Client: The target is a eukaryotic dynein light chain: MSLRKIIIKHLDMSQEMQKDALDIASQALDKFCIEKHIAAYIKKEFDKKYGPFWHCVVGRNFGSCVTHKANHFIYFYLSQIAILLFKAD

The starting nanobody, numbered sequentially like the target: QVQLQESGGGLVQAGGSLRLSCAASGTISNADQFGWYRQAPGKEREFVATITREGITLYADSVKGRFTISRDNAKNTVYLQMNSLKPEDTAVYYCAVSLEDDDDKFYWGQGTQVTVSS

Structure prediction before any mutation:
């Protein structure tokens, strides 16, 4: 696991889920280089732990507009990589 | 200009405990994230733990359950409580801090030696 600066941009999520999002995203960045594979790993780990229908977007420069379920949204950076993770329903 | 001063290293027997401290000084009113890294002789520097300004902690798998990172924002100080120490924990431990305004930049301390004998 490498040192990565953590910047949380927008948050509507429990502290426990927040810690898991950061930990799982850090693991994904250690394992994969392709943004699609990073997003898939994070989504799958969250589906496993917190139940299905999570969505994850990973990239360096994107806009987003989503509707999310209360307490099920985080948008953050690890280094310069933006990660959007949420449930819609 | 950020300056970091580690302390608390030393020699300890396996199974023992140590507490490392790192005080940040200089222009640090916007200190954001602290981290601990370690480097054993002949090995690459390895992540140990990090803590954000909000108190969110992450740990390397090798230290989960044994090490605890904490911070005192009033003192601009980060701590690493190391329990159940093993000989493989022997390394120079480095403190790092990032500032709120600096993208992807960490300032590093000089390191403190931790030696765990069997």
């Amino acid at each position: 696991m490498s040192l990565r600066k953590i910047i949380i941009k927008h948050l509507d999520m429990s502290q426990e889920m927040q810690k898991d999002a950061l930990d799982i995203a850090s693991q994904a960045l250690d394992k994969f280089c392709i943004e699609k594979h990073i997003a898939a790993y994070i989504k799958k780990e969250f589906d496993k732990k917190y139940g299905p229908f999570w969505h994850c977007v990973v990239g360096r420069n994107f806009g987003s507009c989503v509707t999310h379920k209360a307490n099920h949204f985080i948008y953050f950076y690890l280094s310069q990589i933006a990660i959007l993770l949420f449930k819609a329903d | 200009q950020v300056q970091l001063q580690e302390s608390g290293g030393g020699l300890v027997q396996a199974g023992g405990s140590l507490r490392l401290s790192c005080a940040a000084s200089g222009t640090i009113s916007n200190a954001d994230q602290f981290g601990w890294y370690r480097q054993a002789p002949g090995k690459e520097r390895e992540f140990v733990a990090t803590i954000t300004r909000e108190g969110i902690t992450l740990y390397a798998d090798s230290v989960k359950g044994r090490f605890t990172i904490s911070r005192d924002n009033a003192k601009n100080t980060v701590y690493l409580q190391m329990n159940s120490l093993k000989p493989e924990d022997t390394a120079v431990y480095y403190c790092a801090v990032s500032l709120e305004d600096d993208d992807d930049k960490f300032y590093w301390g000089q390191g403190t030696q931790v030696t765990v004998s069997s």

Consultant: The structures and binding effects here are model predictions, and experiments might show something different.

Client: How does a candidate with the binder swaps D32V, L58H and D104T fare?

Consultant: It underperforms the starting design in silico. Originally, binder Leu58 rests against the target's helix at Leu22 and Asp23, Asp104 hydrogen-bonds to target Gln80, and Asp32 grazes target Lys5 and Ile6. The candidate cannot be placed reliably, so its contacts are unknown, and no single swap can be blamed.

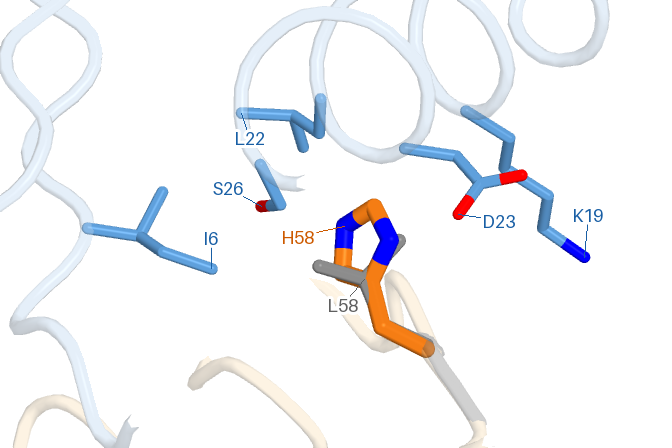
L58H is overlaid on the earlier pose near target Ile6, Lys19, Leu22, Asp23 and Ser26, with the old side chain gray, the new one orange and target residues blue. These views use one predicted model apiece and draw its polar contacts as dashes; some don't hold up in repeat predictions, and the text doesn't count them.

Client: What about T52Y, in CDR2?

Consultant: In silico it underperforms the start, which remains the running best. Binder Thr52 sits against Ile6 on a target strand. No dependable pose emerges with tyrosine, whose ring may be too large for that space.

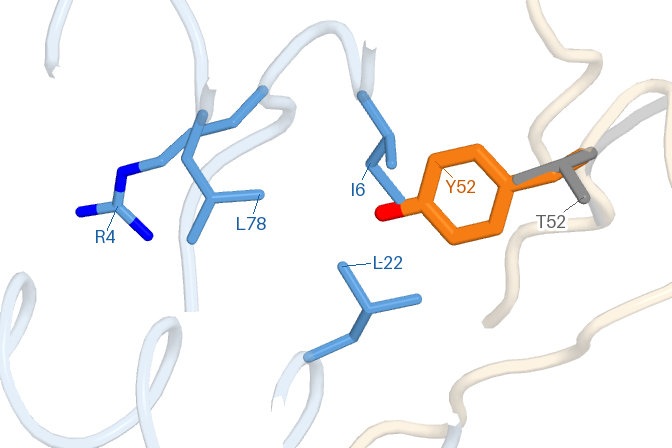
T52Y is overlaid on the earlier pose beside target Arg4, Ile6, Leu22 and Leu78.

Client: And T50W, nearby?

Consultant: That candidate underperforms in silico. Binder Thr50 only brushes target Ile6, but a light contact need not mean there is a cavity to fill. Tryptophan may crowd the strand, though the modelled complex is too uncertain to confirm it.

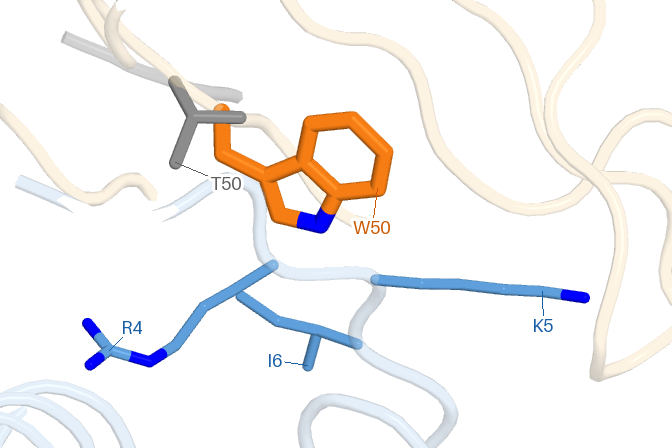
T50W is shown with target Arg4, Lys5 and Ile6.

Client: What does L58A do?

Consultant: It underperforms the running best in silico. This CDR2 leucine lies against target Leu22 and Asp23, and alanine leaves the binder's placement unresolved. A methyl group probably cannot replace leucine's nonpolar cover of the helix, and the earlier, more polar histidine may also have been a poor substitute.

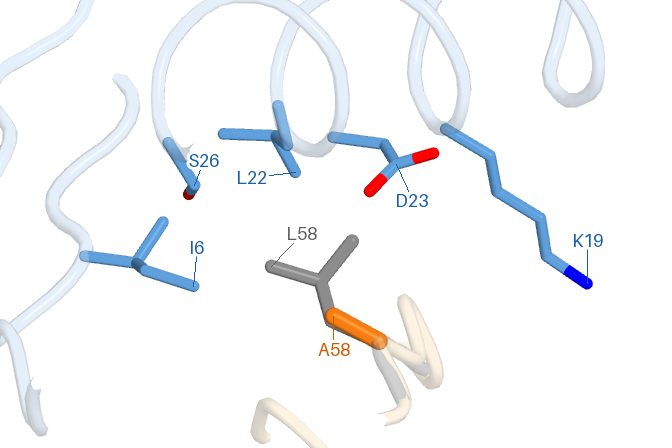
L58A is overlaid on the earlier pose near target Ile6, Lys19, Leu22, Asp23 and Ser26.

Client: Over in CDR3, how about S98V?

Consultant: Valine underperforms serine in silico. Binder Ser98 touches target Lys5, and the swap trades its hydroxyl for branched, nonpolar bulk. Without a trustworthy pose, either crowding or lost polarity could be responsible.

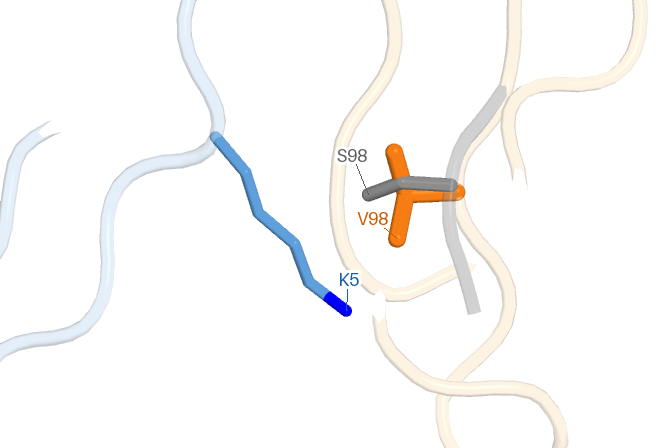
S98V is overlaid on the earlier pose next to target Lys5.

Client: And S98I?

Consultant: This also underperforms in silico, again with no settled pose. Isoleucine, like valine, branches close to the backbone, so both results suggest that such bulk fits badly where serine meets target Lys5.

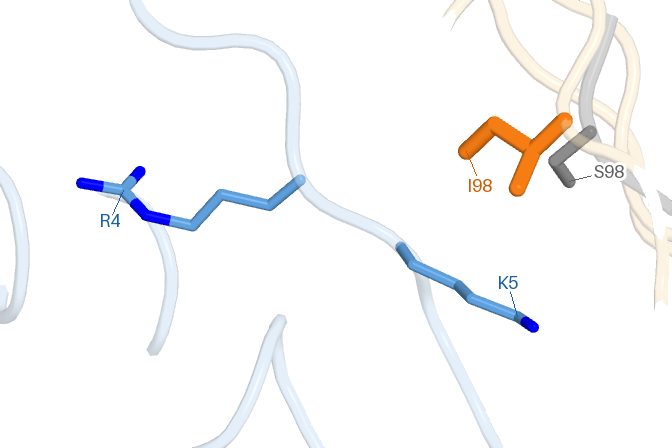
S98I appears with target Arg4 and Lys5.

Client: What happens with T52S?

Consultant: The candidate underperforms in silico, and its geometry is uncertain. Serine keeps threonine's hydroxyl but drops the methyl group that may supply the contact with target Ile6. Taken with tyrosine, this suggests a position suited to threonine's size and shape.

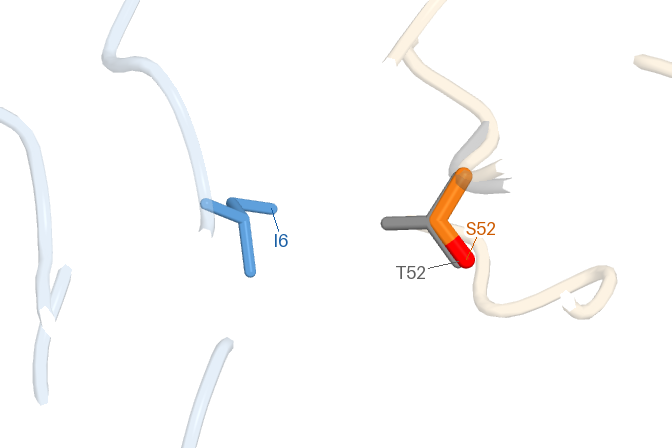
T52S is overlaid on the earlier pose beside target Ile6.

Client: How does the charge reversal D104K fare?

Consultant: It comes out about level with the running best in silico and is not kept. Asp104 in CDR3 touches target Ser79 and hydrogen-bonds to Gln80, while lysine simply leans on Gln80. Neither that bond nor the negative charge seems essential.

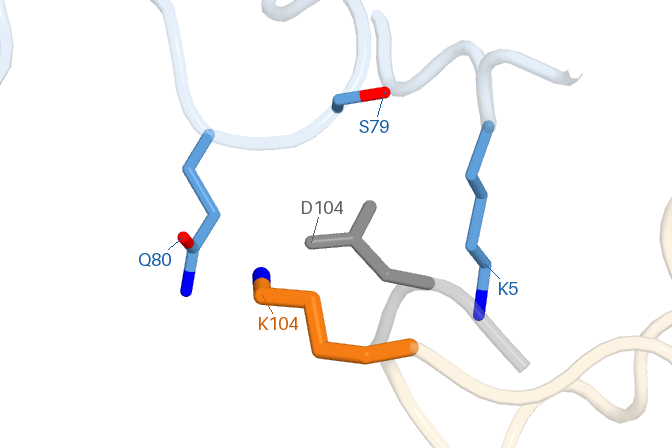
D104K is shown with target Lys5, Ser79 and Gln80.

Client: What about S98A, E100S and F106T together in CDR3?

Consultant: This candidate outperforms the start by a wide margin in silico and becomes the running best. Binder Phe106 lay across target Leu3, Arg4 and Lys5, whereas threonine touches Leu3 and hydrogen-bonds to its backbone, which a phenyl ring cannot do. Binder Ala98 only skims target Leu3 and Lys5. Binder Glu100 grazed that lysine, and Ser100 has no stable contact.

The pose also shifts. Binder Gln33 trades its packing against target Ile6 for Leu3 and Lys5, binder Tyr37 reaches target Met1, and binder Leu99 and Asp102 lose their backbone hydrogen bonds to target Lys5. Smaller side chains may let the target's N-terminal stretch settle more comfortably, but the credit belongs to the set.

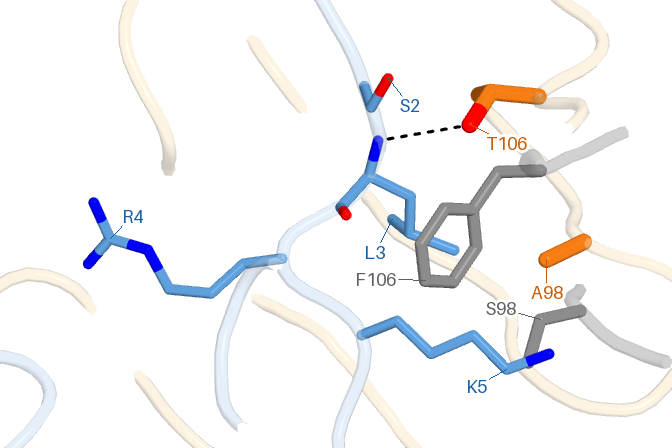
F106T and S98A are shown with target Ser2, Leu3, Arg4 and Lys5.

Client: From there, what does Q33L do?

Consultant: It underperforms the new running best severely in silico. Gln33 in CDR1 hydrogen-bonds to the backbone of target Arg4 and Ile6 while touching Leu3 and Lys5. Leucine is similar in size but lacks the amide needed for those bonds, a likely reason that no reliable pose remains.

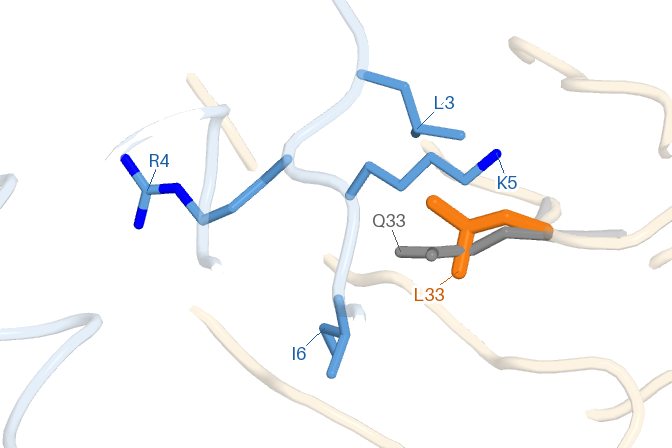
Q33L is overlaid on the earlier pose among target Leu3, Arg4, Lys5 and Ile6.

Client: And T50A?

Consultant: In silico, it underperforms by a large margin. Binder Thr50 lightly touches target Leu3, Arg4 and Ile6, while alanine just grazes Arg4. Binder Leu58 gains contact with that arginine, but Thr106 loses both its hydrogen bond and its packing with target Leu3. Since tryptophan also fared poorly, threonine may be the size that keeps this stretch aligned.

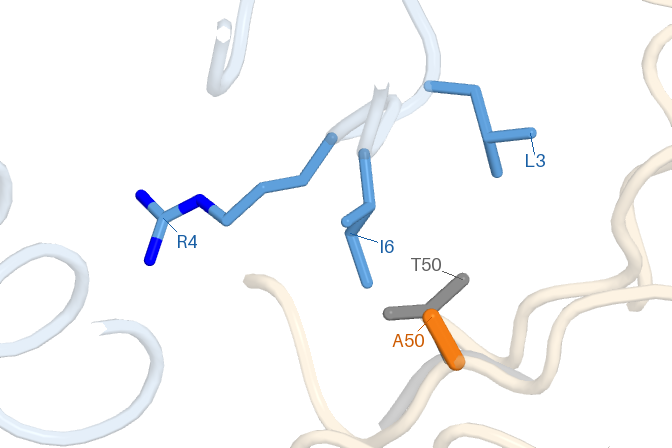
T50A appears with target Leu3, Arg4 and Ile6.

Client: How about D32T, I56V and D104L?

Consultant: The candidate roughly ties the running best in silico and is set aside. Binder Thr32 gives up aspartate's salt bridge to target Lys5, Val56 stays in faint contact with target Ile6, Gln18 and Leu22, and Leu104 meets target Gln80 more fully. Meanwhile target Lys5 gains packing from binder Ala98 and backbone hydrogen bonds from Ser100 and Asp101. The gains and losses may cancel.

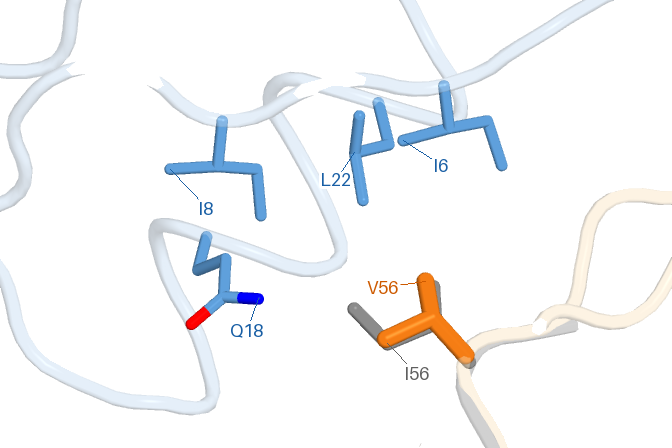
I56V is shown with target Ile6, Ile8, Gln18 and Leu22.

Client: What does D32Y do by itself?

Consultant: Tyrosine outperforms aspartate in silico and joins the running best. In place of the salt bridge, this CDR1 residue now lies along target Lys5 and Ile7 and hydrogen-bonds to the backbone of Ile6. Binder Ser100 and Asp103 add backbone hydrogen bonds to target Lys5, and binder Asp101 meets target Ile7. A ring covering the strand's nonpolar parts, including lysine's long stem, plausibly offers more than the charge pair did.

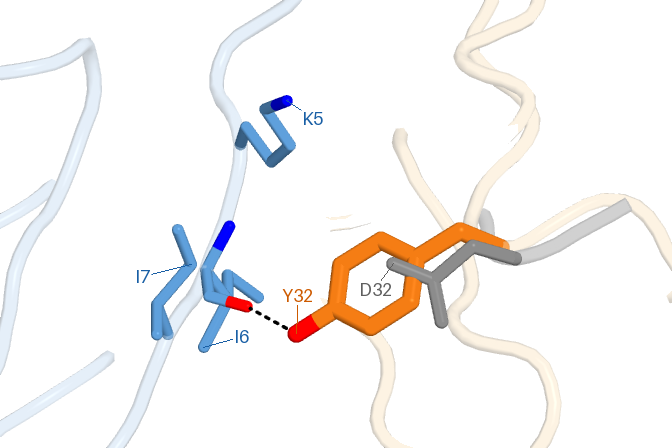
D32Y is shown with target Lys5, Ile6 and Ile7.

Client: And A96G, D101T and T106I in CDR3?

Consultant: Together they underperform in silico. Binder Gly96 grazes target Leu3 as alanine did, and Thr101 keeps contact with target Ile7 while adding a backbone hydrogen bond to Lys5. Binder Ile106 still touches target Leu3 but loses the bond to its backbone. Elsewhere, binder Tyr32 gains packing with target Ile6, and Asp104 loses it with target Gln80. The missing hydroxyl at 106 or glycine's flexibility could be the cost, but neither is isolated.

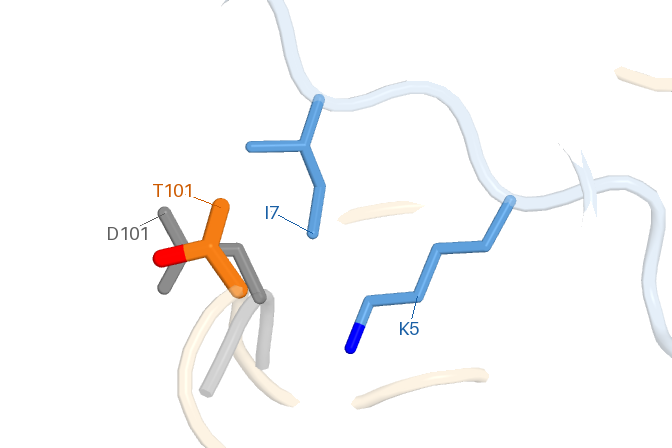
D101T appears with target Lys5 and Ile7.

Client: What about D101E?

Consultant: It outperforms the running best in silico and is carried forward. Binder Glu101 retains the contact with target Ile7 and adds a backbone hydrogen bond to Lys5, while binder Asp104 eases away from target Gln80. The longer side chain may reach Ile7 while letting the loop sit more favorably. Threonine made the same contacts in a losing candidate, so the bond alone may not explain the gain.

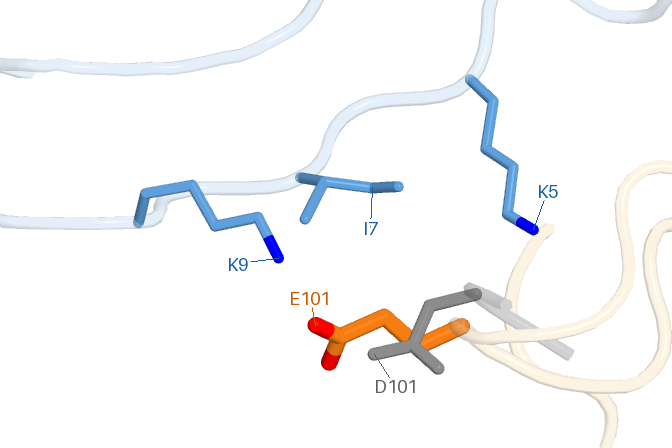
D101E is shown with target Lys5, Ile7 and Lys9.

Client: How does D104H fare?

Consultant: Performance in silico is essentially unchanged, so aspartate stays. Both residues only skim target Lys5 and Gln80, consistent with a tolerant position at the rim of the interface.

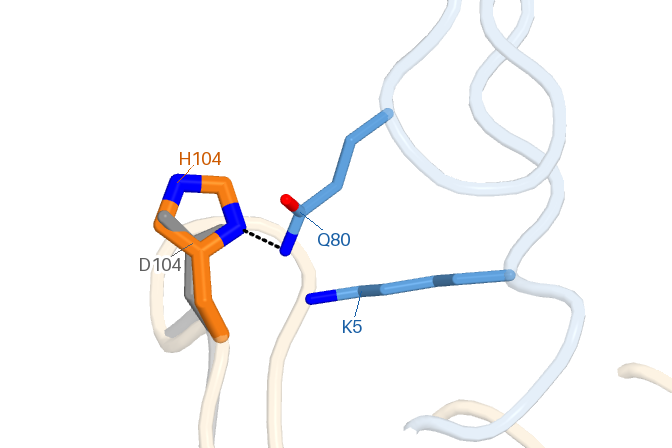
D104H appears with target Lys5 and Gln80.

Client: Which design is best overall?

Consultant: The one carrying D32Y, S98A, E100S, D101E and F106T, which far outperforms the start in silico and has a confidently predicted interface.

Its sequence: QVQLQESGGGLVQAGGSLRLSCAASGTISNAYQFGWYRQAPGKEREFVATITREGITLYADSVKGRFTISRDNAKNTVYLQMNSLKPEDTAVYYCAVALSEDDDKTYWGQGTQVTVSS

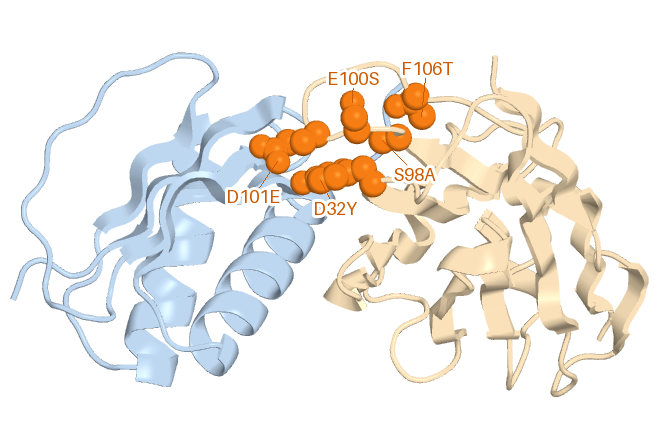
The whole final complex is shown with the target pale blue, the binder pale orange and the side chains that differ from the start as orange spheres.

Client: So what does this target want from a binder?

Consultant: The predictions favor gripping the target from Leu3 to Ile7 with side chains that both pack and hydrogen-bond to its backbone: the binder's Tyr32 ring and hydroxyl, Gln33 amide and small, polar Thr106. They also favor a CDR3 that offers backbone hydrogen bonds to target Lys5 from Ser100, Glu101 and Asp103, with glutamate preferred to aspartate beside target Ile7. Binder Ala98, Ser100 and Thr106 earn their place only as a group.

Around that core, the binder's nonpolar Ile56 and Leu58 cover the target's helix at Leu22, while framework Tyr37, Arg45, Phe47 and Trp108 cradle the target's first residues. Threonine is the preferred residue among those tried at binder positions 50 and 52, whereas 104 tolerates varied chemistry with little predicted gain. The predictions argue against branched bulk at 98, large aromatics or smaller residues at 50 and 52, trimming Leu58 to alanine and, especially, exchanging the Gln33 amide for a nonpolar side chain.